# Editing a minibinder against a Streptomyces secreted protein

The target is a secreted protein from Streptomyces.

Target sequence: MRFSGKALFTVGAASALMLLSPSIASAAYYGSETDYATSSYPADVDQHWEYIGITGVGVSFTGLGDWFKVHDTKKDGYAAVVEWHDVDGTRSGACVSKLGGGTSGGCNKNFYEGHEIEFRAALYNNGTFVRASAWTHSYA

Starting binder sequence: QLSPAIAAIIERFLERAARELRRMGLSISRFRRDVRRFVRRGPRNPALLAQDLEYLKERFIRRRRR

Computed backbone of the complex, before any changes:
């Protein structure tokens, strides 16, 4: 099971002295925390999901467990991405789907309770930003 | 990094926003820092810039008044 794996941050049990090693392939994606979505995420239960989307991608967030969902709604070869940042902190990142058009995926985060999380839907072509929705927000 | 055209758009927006924020008693210098941080991380498409700046102003006001 691959979980909360940040492609650019492959330290499983790293010494603190090695935190500066992974410098090259700095993200083509937004922010500093890149996660790749998997088909494993909470069932659609009665929980509050904030949603936003544009043609080609829809995204949502719930503070119940701090999940992003990303819906790739076109077979155009673009990666469907949630771009997010923690307004009350310093963290920012992306939840990236490479699962293909017509799929949904999820990324699990662990934000501080009550923090405002703002996020948007974005499309990337081979690591290059194409377009995005407006920002929206929710609470962890 | 910002092109001169994008920087000019941001500065014109900040001038208009400063008048509004001053009327509300809100810190223009803190808002300018928010804009700089957001733009360094935000969209690279000028077409989204005005929308993003207005969102940031609304967020700034919301967080200071509530």
């Amino acid at each position: 099971m691959r979980f909360s794996g940040k492609a650019l941050f492959t330290v499983g049990a790293a010494s603190a002295l090695m935190l500066l090693s992974p410098s090259i392939a700095s993200a083509a994606y937004y922010g500093s925390e890149t996660d790749y979505a998997t088909s494993s995420y909470p069932a659609d239960v009665d929980q509050h999901w904030e949603y936003i989307g544009i043609t080609g991608v829809g995204v949502s967030f719930t503070g119940l467990g701090d999940w992003f969902k990303v819906h790739d709604t076109k077979k155009d070869g673009y990666a469907a991405v949630v771009e997010w940042h923690d307004v009350d902190g310093t963290r920012s990142g992306a939840c990236v789907s490479k699962l293909g058009g017509g799929t949904s995926g999820g990324c699990n985060k662990n934000f501080y309770e009550g923090h405002e999380i703002e996020f948007r839907a974005a499309l990337y072509n081979n690591g290059t930003f194409v377009r995005a929705s407006a920002w929206t927000h929710s609470y962890a | 990094q910002l092109s001169p055209a994008i920087a000019a758009i941001i500065e014109r927006f900040l001038e208009r926003a400063a008048r509004e924020l001053r009327r509300m008693g809100l810190s223009i210098s803190r808002f300018r820092r928010d804009v700089r941080r957001f733009v360094r991380r935000g969209p690279r498409n000028p077409a989204l810039l005005a929308q993003d700046l207005e969102y940031l102003k609304e967020r700034f006001i919301r967080r200071r008044r509530r």

Every structure and outcome here reflects a computational model's view of the interface, not a lab measurement.

## The binder's loop and its flanking helices

Trial 1. How does the binder edit N45Y change affinity for the target?

Prediction: It probably lowers it. The edit replaces a small, polar loop residue, Asn45, with a large aromatic one. Neither version has a reliable position on the target, so no contact explains the loss. The starting design remains the parent sequence, meaning the best design so far, on which each new edit is made.

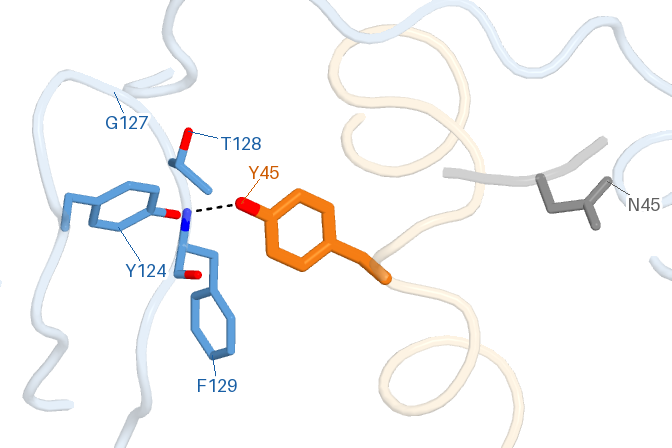
N45Y with target Tyr124, Gly127, Thr128 and Phe129, the old binder overlaid on the new pose; old side chains are gray, new ones orange and target residues blue. Only one of the repeated predictions is pictured each time, with dashes for its possible hydrogen bonds; some don't hold up in repeat predictions, and the text doesn't count them.

Trial 2. Is the variant with Q51E and R59F an improvement on the parent sequence?

Prediction: No, a step backward. Both edits sit in the binder's helix 3, where one adds a negative charge and the other trades a positive charge for a hydrophobic ring. The binding pose remains uncertain, and their effects cannot be separated.

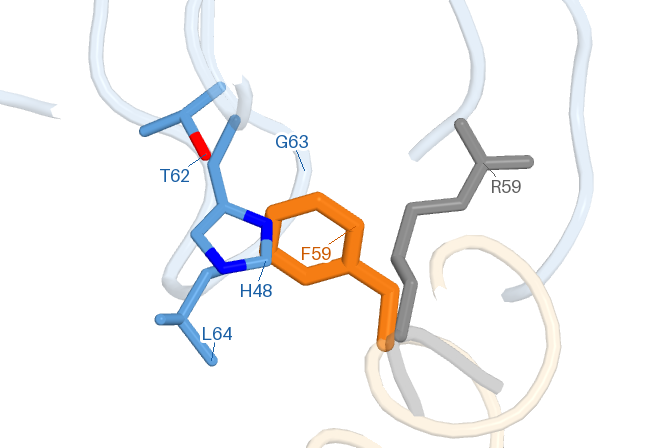
R59F with target His48, Thr62, Gly63 and Leu64, the old binder overlaid on the new pose.

Trial 3. Do F38Y and R59H make a stronger or weaker binder than the parent sequence?

Prediction: Weaker. The binder's Phe38, in helix 2, gains a hydroxyl, while its Arg59 becomes a shorter, mostly neutral histidine. The model cannot place this variant with confidence, so either change could be responsible.

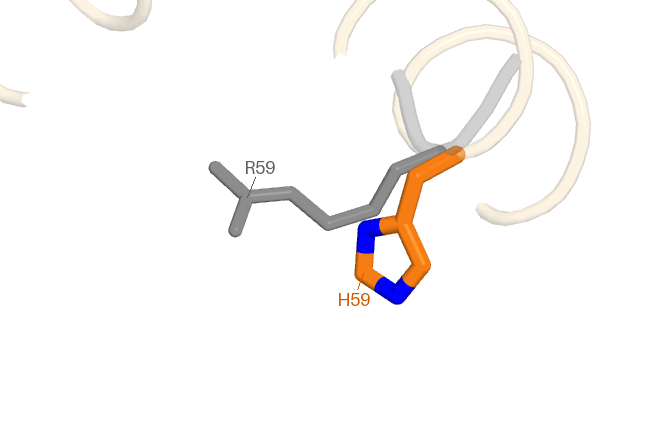
R59H, with the old binder overlaid on the new pose.

Trial 4. Do L48W and R62K reduce how well the binder holds onto the target?

Prediction: Yes, the modelled hold is reduced. In helix 3, tryptophan adds considerable bulk, and lysine keeps arginine's charge while offering fewer hydrogen bond donors. There are no dependable contacts to show which matters.

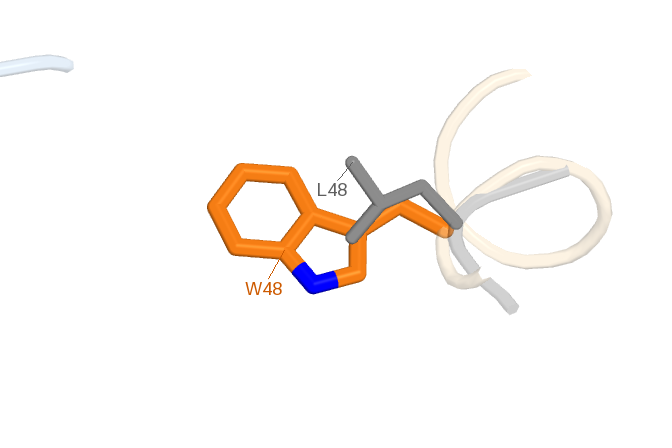
L48W, with the old binder superimposed on the new pose.

Trial 5. Do F38R and R63I damage the interface?

Prediction: Yes, binding likely suffers. Helix 2 exchanges an aromatic ring for a positive charge, and helix 3 exchanges a positive charge for a branched hydrocarbon. With the pose unresolved, the cause stays open.

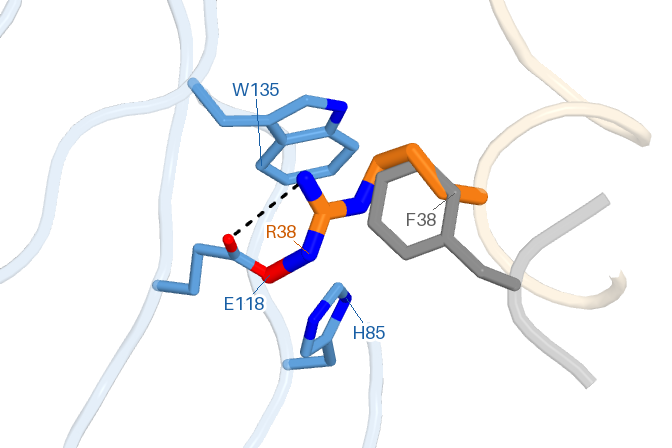
F38R with target His85, Glu118 and Trp135.

Trial 6. How does R63Y change affinity for the target?

Prediction: It probably lowers it. This is a lone edit, so the loss belongs to position 63, near the binder's C-terminus. Arginine's charge or flexible reach may be useful there, although neither version docks clearly enough to identify a partner.

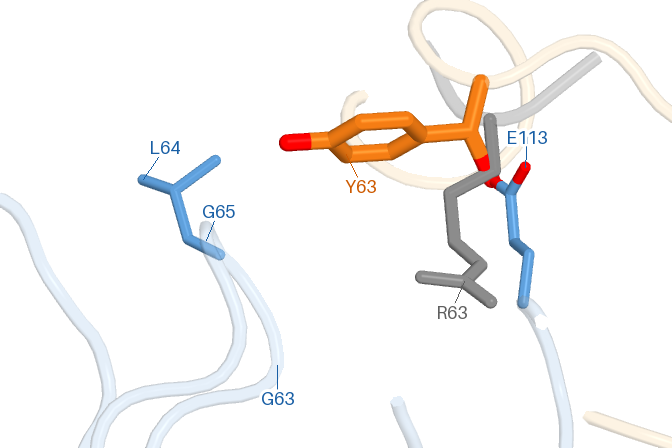
R63Y with target Gly63, Leu64, Gly65 and Glu113, the old binder overlaid on the new pose.

Trial 7. Is the variant with F38I and R63F an improvement on the parent sequence?

Prediction: No, it falls behind. Binder position 38 stays hydrophobic but loses its ring, and position 63 again loses its charge. That fits a preference for Arg63, but a paired edit without a settled pose adds little evidence.

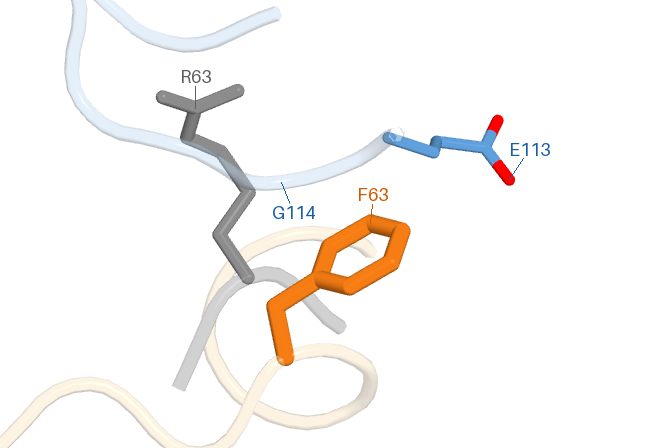
R63F with target Glu113 and Gly114, the old binder overlaid on the new pose.

Trial 8. Do L48E and Q51M make a stronger or weaker binder than the parent sequence?

Prediction: Weaker. These positions lie about one turn apart on helix 3. The first goes from hydrophobic to acidic and the second from polar to hydrophobic, rearranging that patch of the binder. How the patch meets the target is unclear.

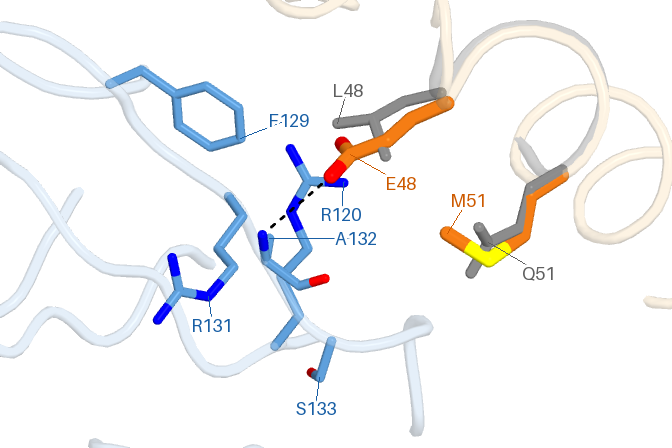
L48E and Q51M with target Arg120, Phe129, Arg131, Ala132 and Ser133, the old binder overlaid on the new pose.

Trial 9. Do F38H and R62S damage the interface?

Prediction: Yes, binding likely suffers. Histidine puts a smaller, more polar ring on helix 2, while serine removes both length and charge from helix 3. No trustworthy pose emerges to tie the loss to either edit.

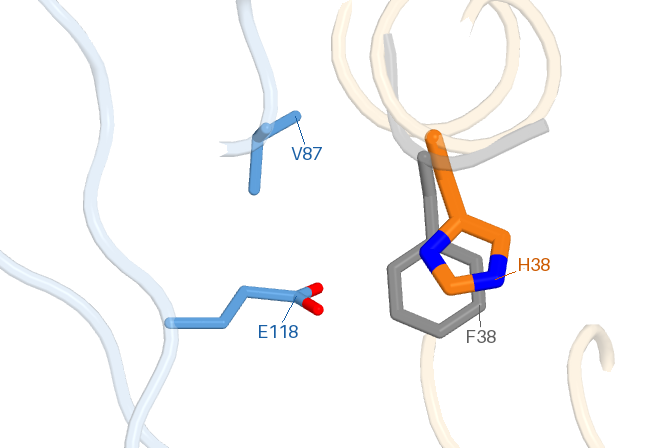
F38H with target Val87 and Glu118, the old binder overlaid on the new pose.

Trial 10. How do R44E and Y55W change affinity for the target?

Prediction: They probably lower it. One edit reverses a charge in the binder's loop, and the other enlarges an aromatic side chain midway along helix 3. The docking is still too uncertain to explain the result.

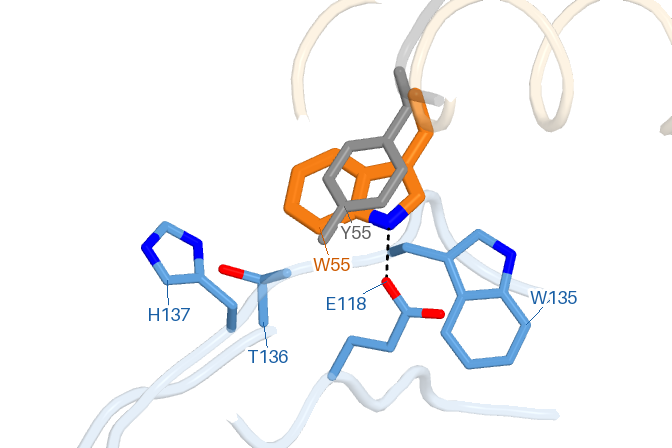
Y55W with target Glu118, Trp135, Thr136 and His137.

## The binder's Phe38 and helix 3 arginines

Trial 11. Is the R62E variant an improvement on the parent sequence?

Prediction: No, a step backward. Glutamate reverses the charge at binder position 62 and shortens the side chain. Something about arginine appears useful here, but without reliable contacts this trial cannot distinguish charge from shape.

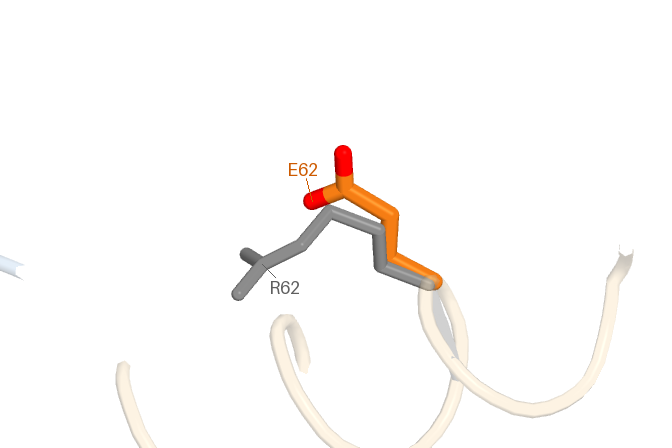
R62E, with the old binder overlaid on the new pose.

Trial 12. Is the R59E variant a stronger or weaker binder than the parent sequence?

Prediction: Weaker. This is the same reversal, one helical turn earlier. Glutamate, like the phenylalanine and histidine tried in pairs, lacks arginine's long, positively charged side chain. That may be the common problem, though no firm pose confirms it.

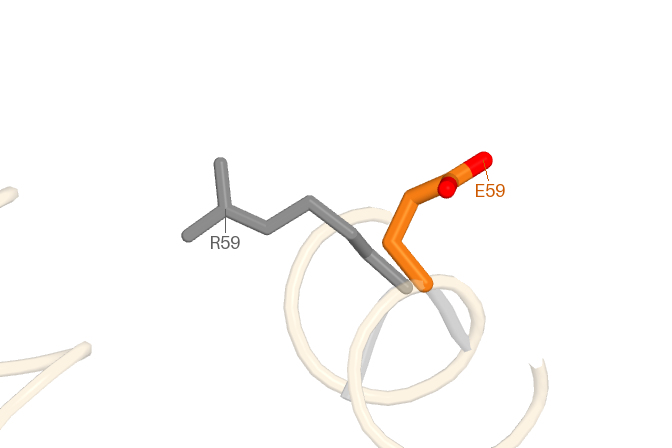
R59E, with the old binder superimposed on the new pose.

Trial 13. Is the F38I variant a stronger or weaker binder than the parent sequence?

Prediction: Weaker. Tested alone, this edit suggests that hydrophobicity is not enough at binder position 38. Isoleucine lacks phenylalanine's flat face and branches close to the backbone, so shape may matter. The contacts remain undefined.

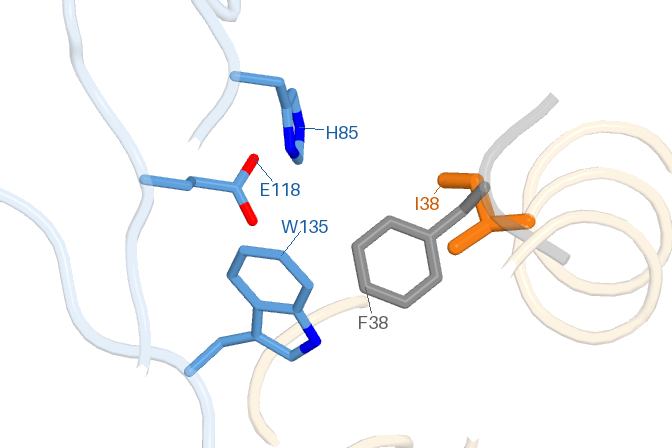
F38I with target His85, Glu118 and Trp135.

Trial 14. Does R62K reduce how well the binder holds onto the target?

Prediction: Yes, the hold is expected to loosen. Lysine preserves the positive charge, so charge alone seems insufficient at binder position 62. Arginine's broad guanidinium group, also missing from serine and glutamate, may be what counts. This is an inference from chemistry, since the pose is unsettled.

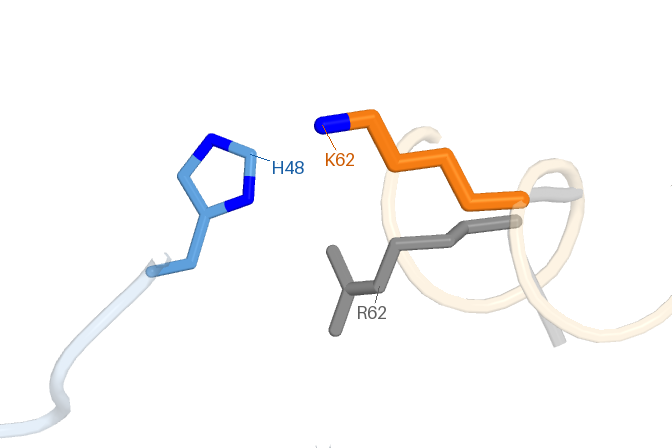
R62K with target His48, the old binder overlaid on the new pose.

Trial 15. Do R59Q and R62I damage the interface?

Prediction: Yes, binding likely suffers. Two positive charges disappear from neighbouring turns of helix 3. The result agrees with the single edits at these positions, although the model offers no convincing placement to explain it.

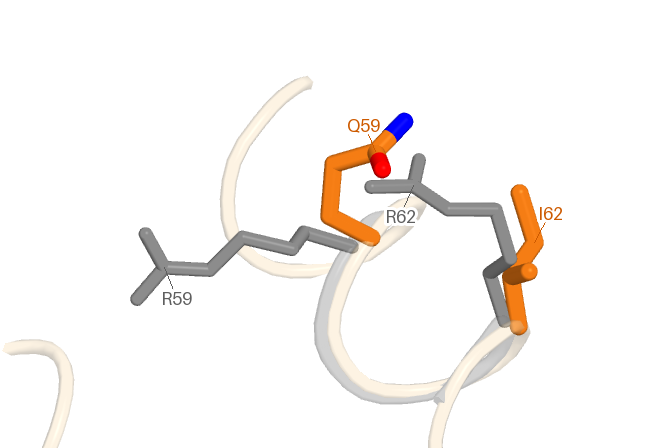
R59Q and R62I, with the old binder overlaid on the new pose.

Trial 16. How do F38R and R59Y change affinity for the target?

Prediction: They probably lower it. The binder keeps its net charge, with an arginine and an aromatic ring effectively trading helices. Where those groups sit apparently matters, though their contacts are unknown. No edit has been kept so far, and the parent sequence is still the starting design.

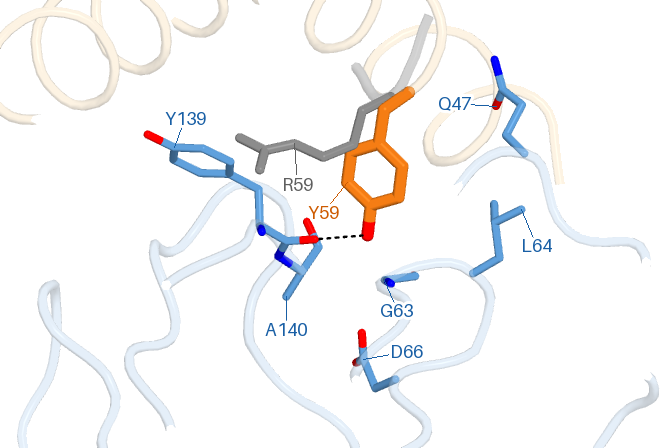
R59Y with target Gln47, Gly63, Leu64, Asp66, Tyr139 and Ala140, the old binder overlaid on the new pose.

## The start and middle of helix 3

Trial 17. Is the variant with A47Q and Y55H an improvement on the parent sequence?

Prediction: Yes, an improvement. Where the parent sequence has no reliable pose, this variant makes identifiable contacts. The binder's His55 hydrogen bonds to target Glu118 and rests against both Glu118 and Trp135. The binder's Gln47 only grazes target Phe129.

Histidine plausibly suits this spot because its compact ring can donate a hydrogen bond to an acid while lying beside an aromatic neighbour. It has the more substantial contacts, but the edits arrive together, so neither can take sole credit. Both enter the parent sequence.

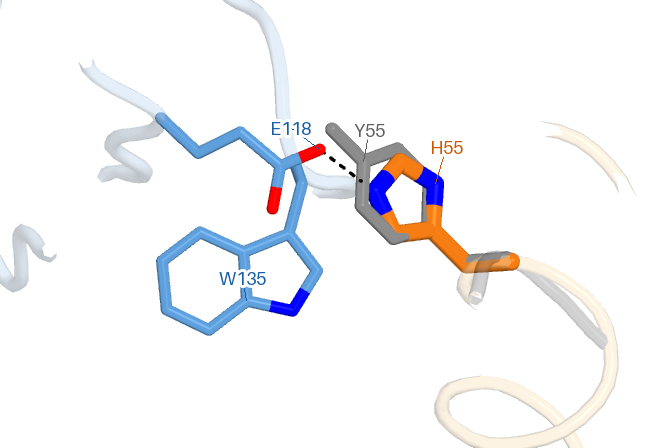
Y55H with target Glu118 and Trp135, the old binder overlaid on the new pose.

## The loop between helices 2 and 3

Trial 18. Do P43V and R44I make a stronger or weaker binder than the parent sequence?

Prediction: Much stronger. Beforehand, the binder's Pro43 has no consistent target contact and its Arg44 just brushes target Tyr30. Afterward, Val43 makes that glancing contact and Ile44 has no steady partner. These local differences do not explain such a large gain.

The pose also shifts. Binder Gln47 now settles against target Phe129, while binder Phe38 loses its packing against target Trp135. The loop may therefore act indirectly, by changing how the helices meet the target. Both edits carry forward.

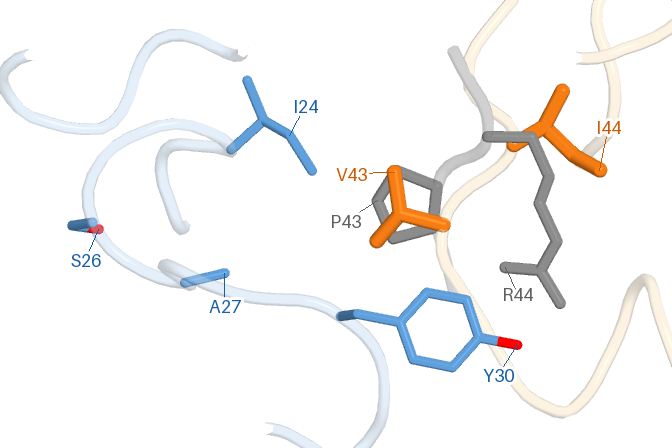
P43V and R44I with target Ile24, Ser26, Ala27 and Tyr30.

Trial 19. Does V43P reduce how well the binder holds onto the target?

Prediction: No, the modelled hold becomes firmer. Restoring proline gives up valine's light touch on target Tyr30, but binder Phe38 regains its contact with target Trp135. Proline restricts the backbone and may steady the loop in a shape that supports this packing. The edit is kept.

This variant differs from that of trial 17 only by R44I, which isolates that edit as the useful loop change. Since Ile44 shows no steady target contact in trial 18, its benefit may come from loop shape or the removal of a charge.

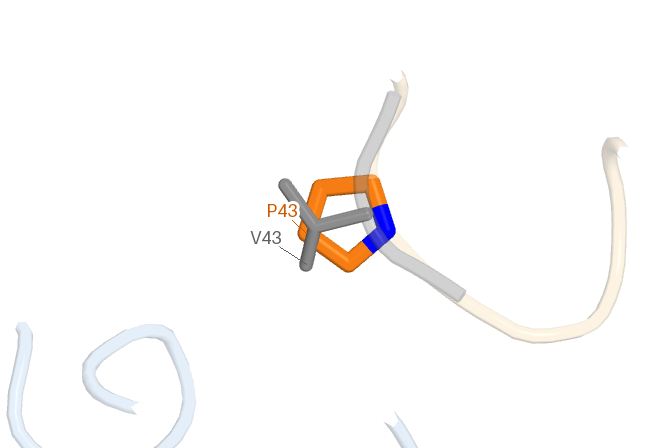
A close-up of V43P.

## The whole interface

The best design overall comes from trial 19 and carries R44I, A47Q and Y55H. It is predicted to be far better than the starting design, and its interface is modelled with confidence.

Final binder sequence: QLSPAIAAIIERFLERAARELRRMGLSISRFRRDVRRFVRRGPINPQLLAQDLEHLKERFIRRRRR

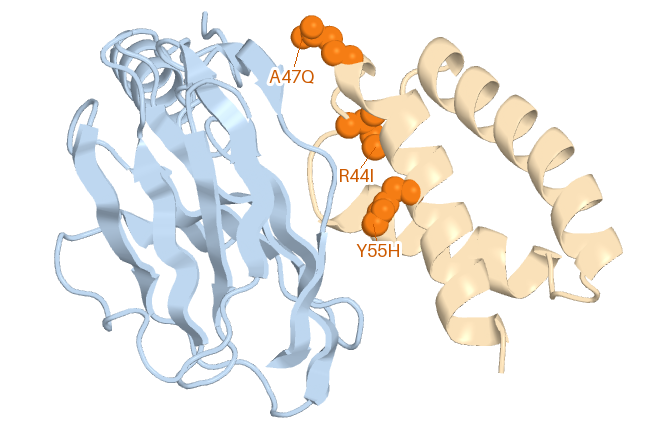
The final complex, with the target pale blue, the binder pale orange and the side chains that differ from the start shown as orange spheres.

What does this target want from a binder? The predictions favor arginines facing its acidic residues. Binder Arg59 forms a salt bridge with target Glu118, Arg62 with target Glu116, and Arg63 with target Asp88 and Glu116. Their long side chains also provide packing, Arg59 and Arg63 against target Val87 and Arg62 against target His137. Earlier in helix 3, the favored design offers a compact hydrogen bonding ring, His55, to target Glu118 and Trp135. It also supplies an acid, Asp52, which pairs with target Arg120 and hydrogen bonds to Trp135.

On helix 2, the predictions favor phenylalanine at position 38, against the rings of target His85 and Trp135. Binder Arg37 and Arg41 hydrogen bond to the target's backbone, the former at Val87 and Gly89 and the latter at Asp86 and Gly89. Like Asp52, they are never edited, so alternatives remain untested. Around target Phe129, the binder packs two amides, Asn45 and Gln47, and the hydrophobic Leu48, which also reaches target Ala132. In the binder's loop, the favored pairing is Pro43 with Ile44.

The predictions argue against reversing the charge at binder positions 59 or 62, and even against lysine at 62. They also disfavor isoleucine at 38, valine at 43 and tyrosine at 45 or 63. Apart from Val43, those warnings come from a parent sequence with an uncertain pose, so the final contacts suggest reasons for them without proving any.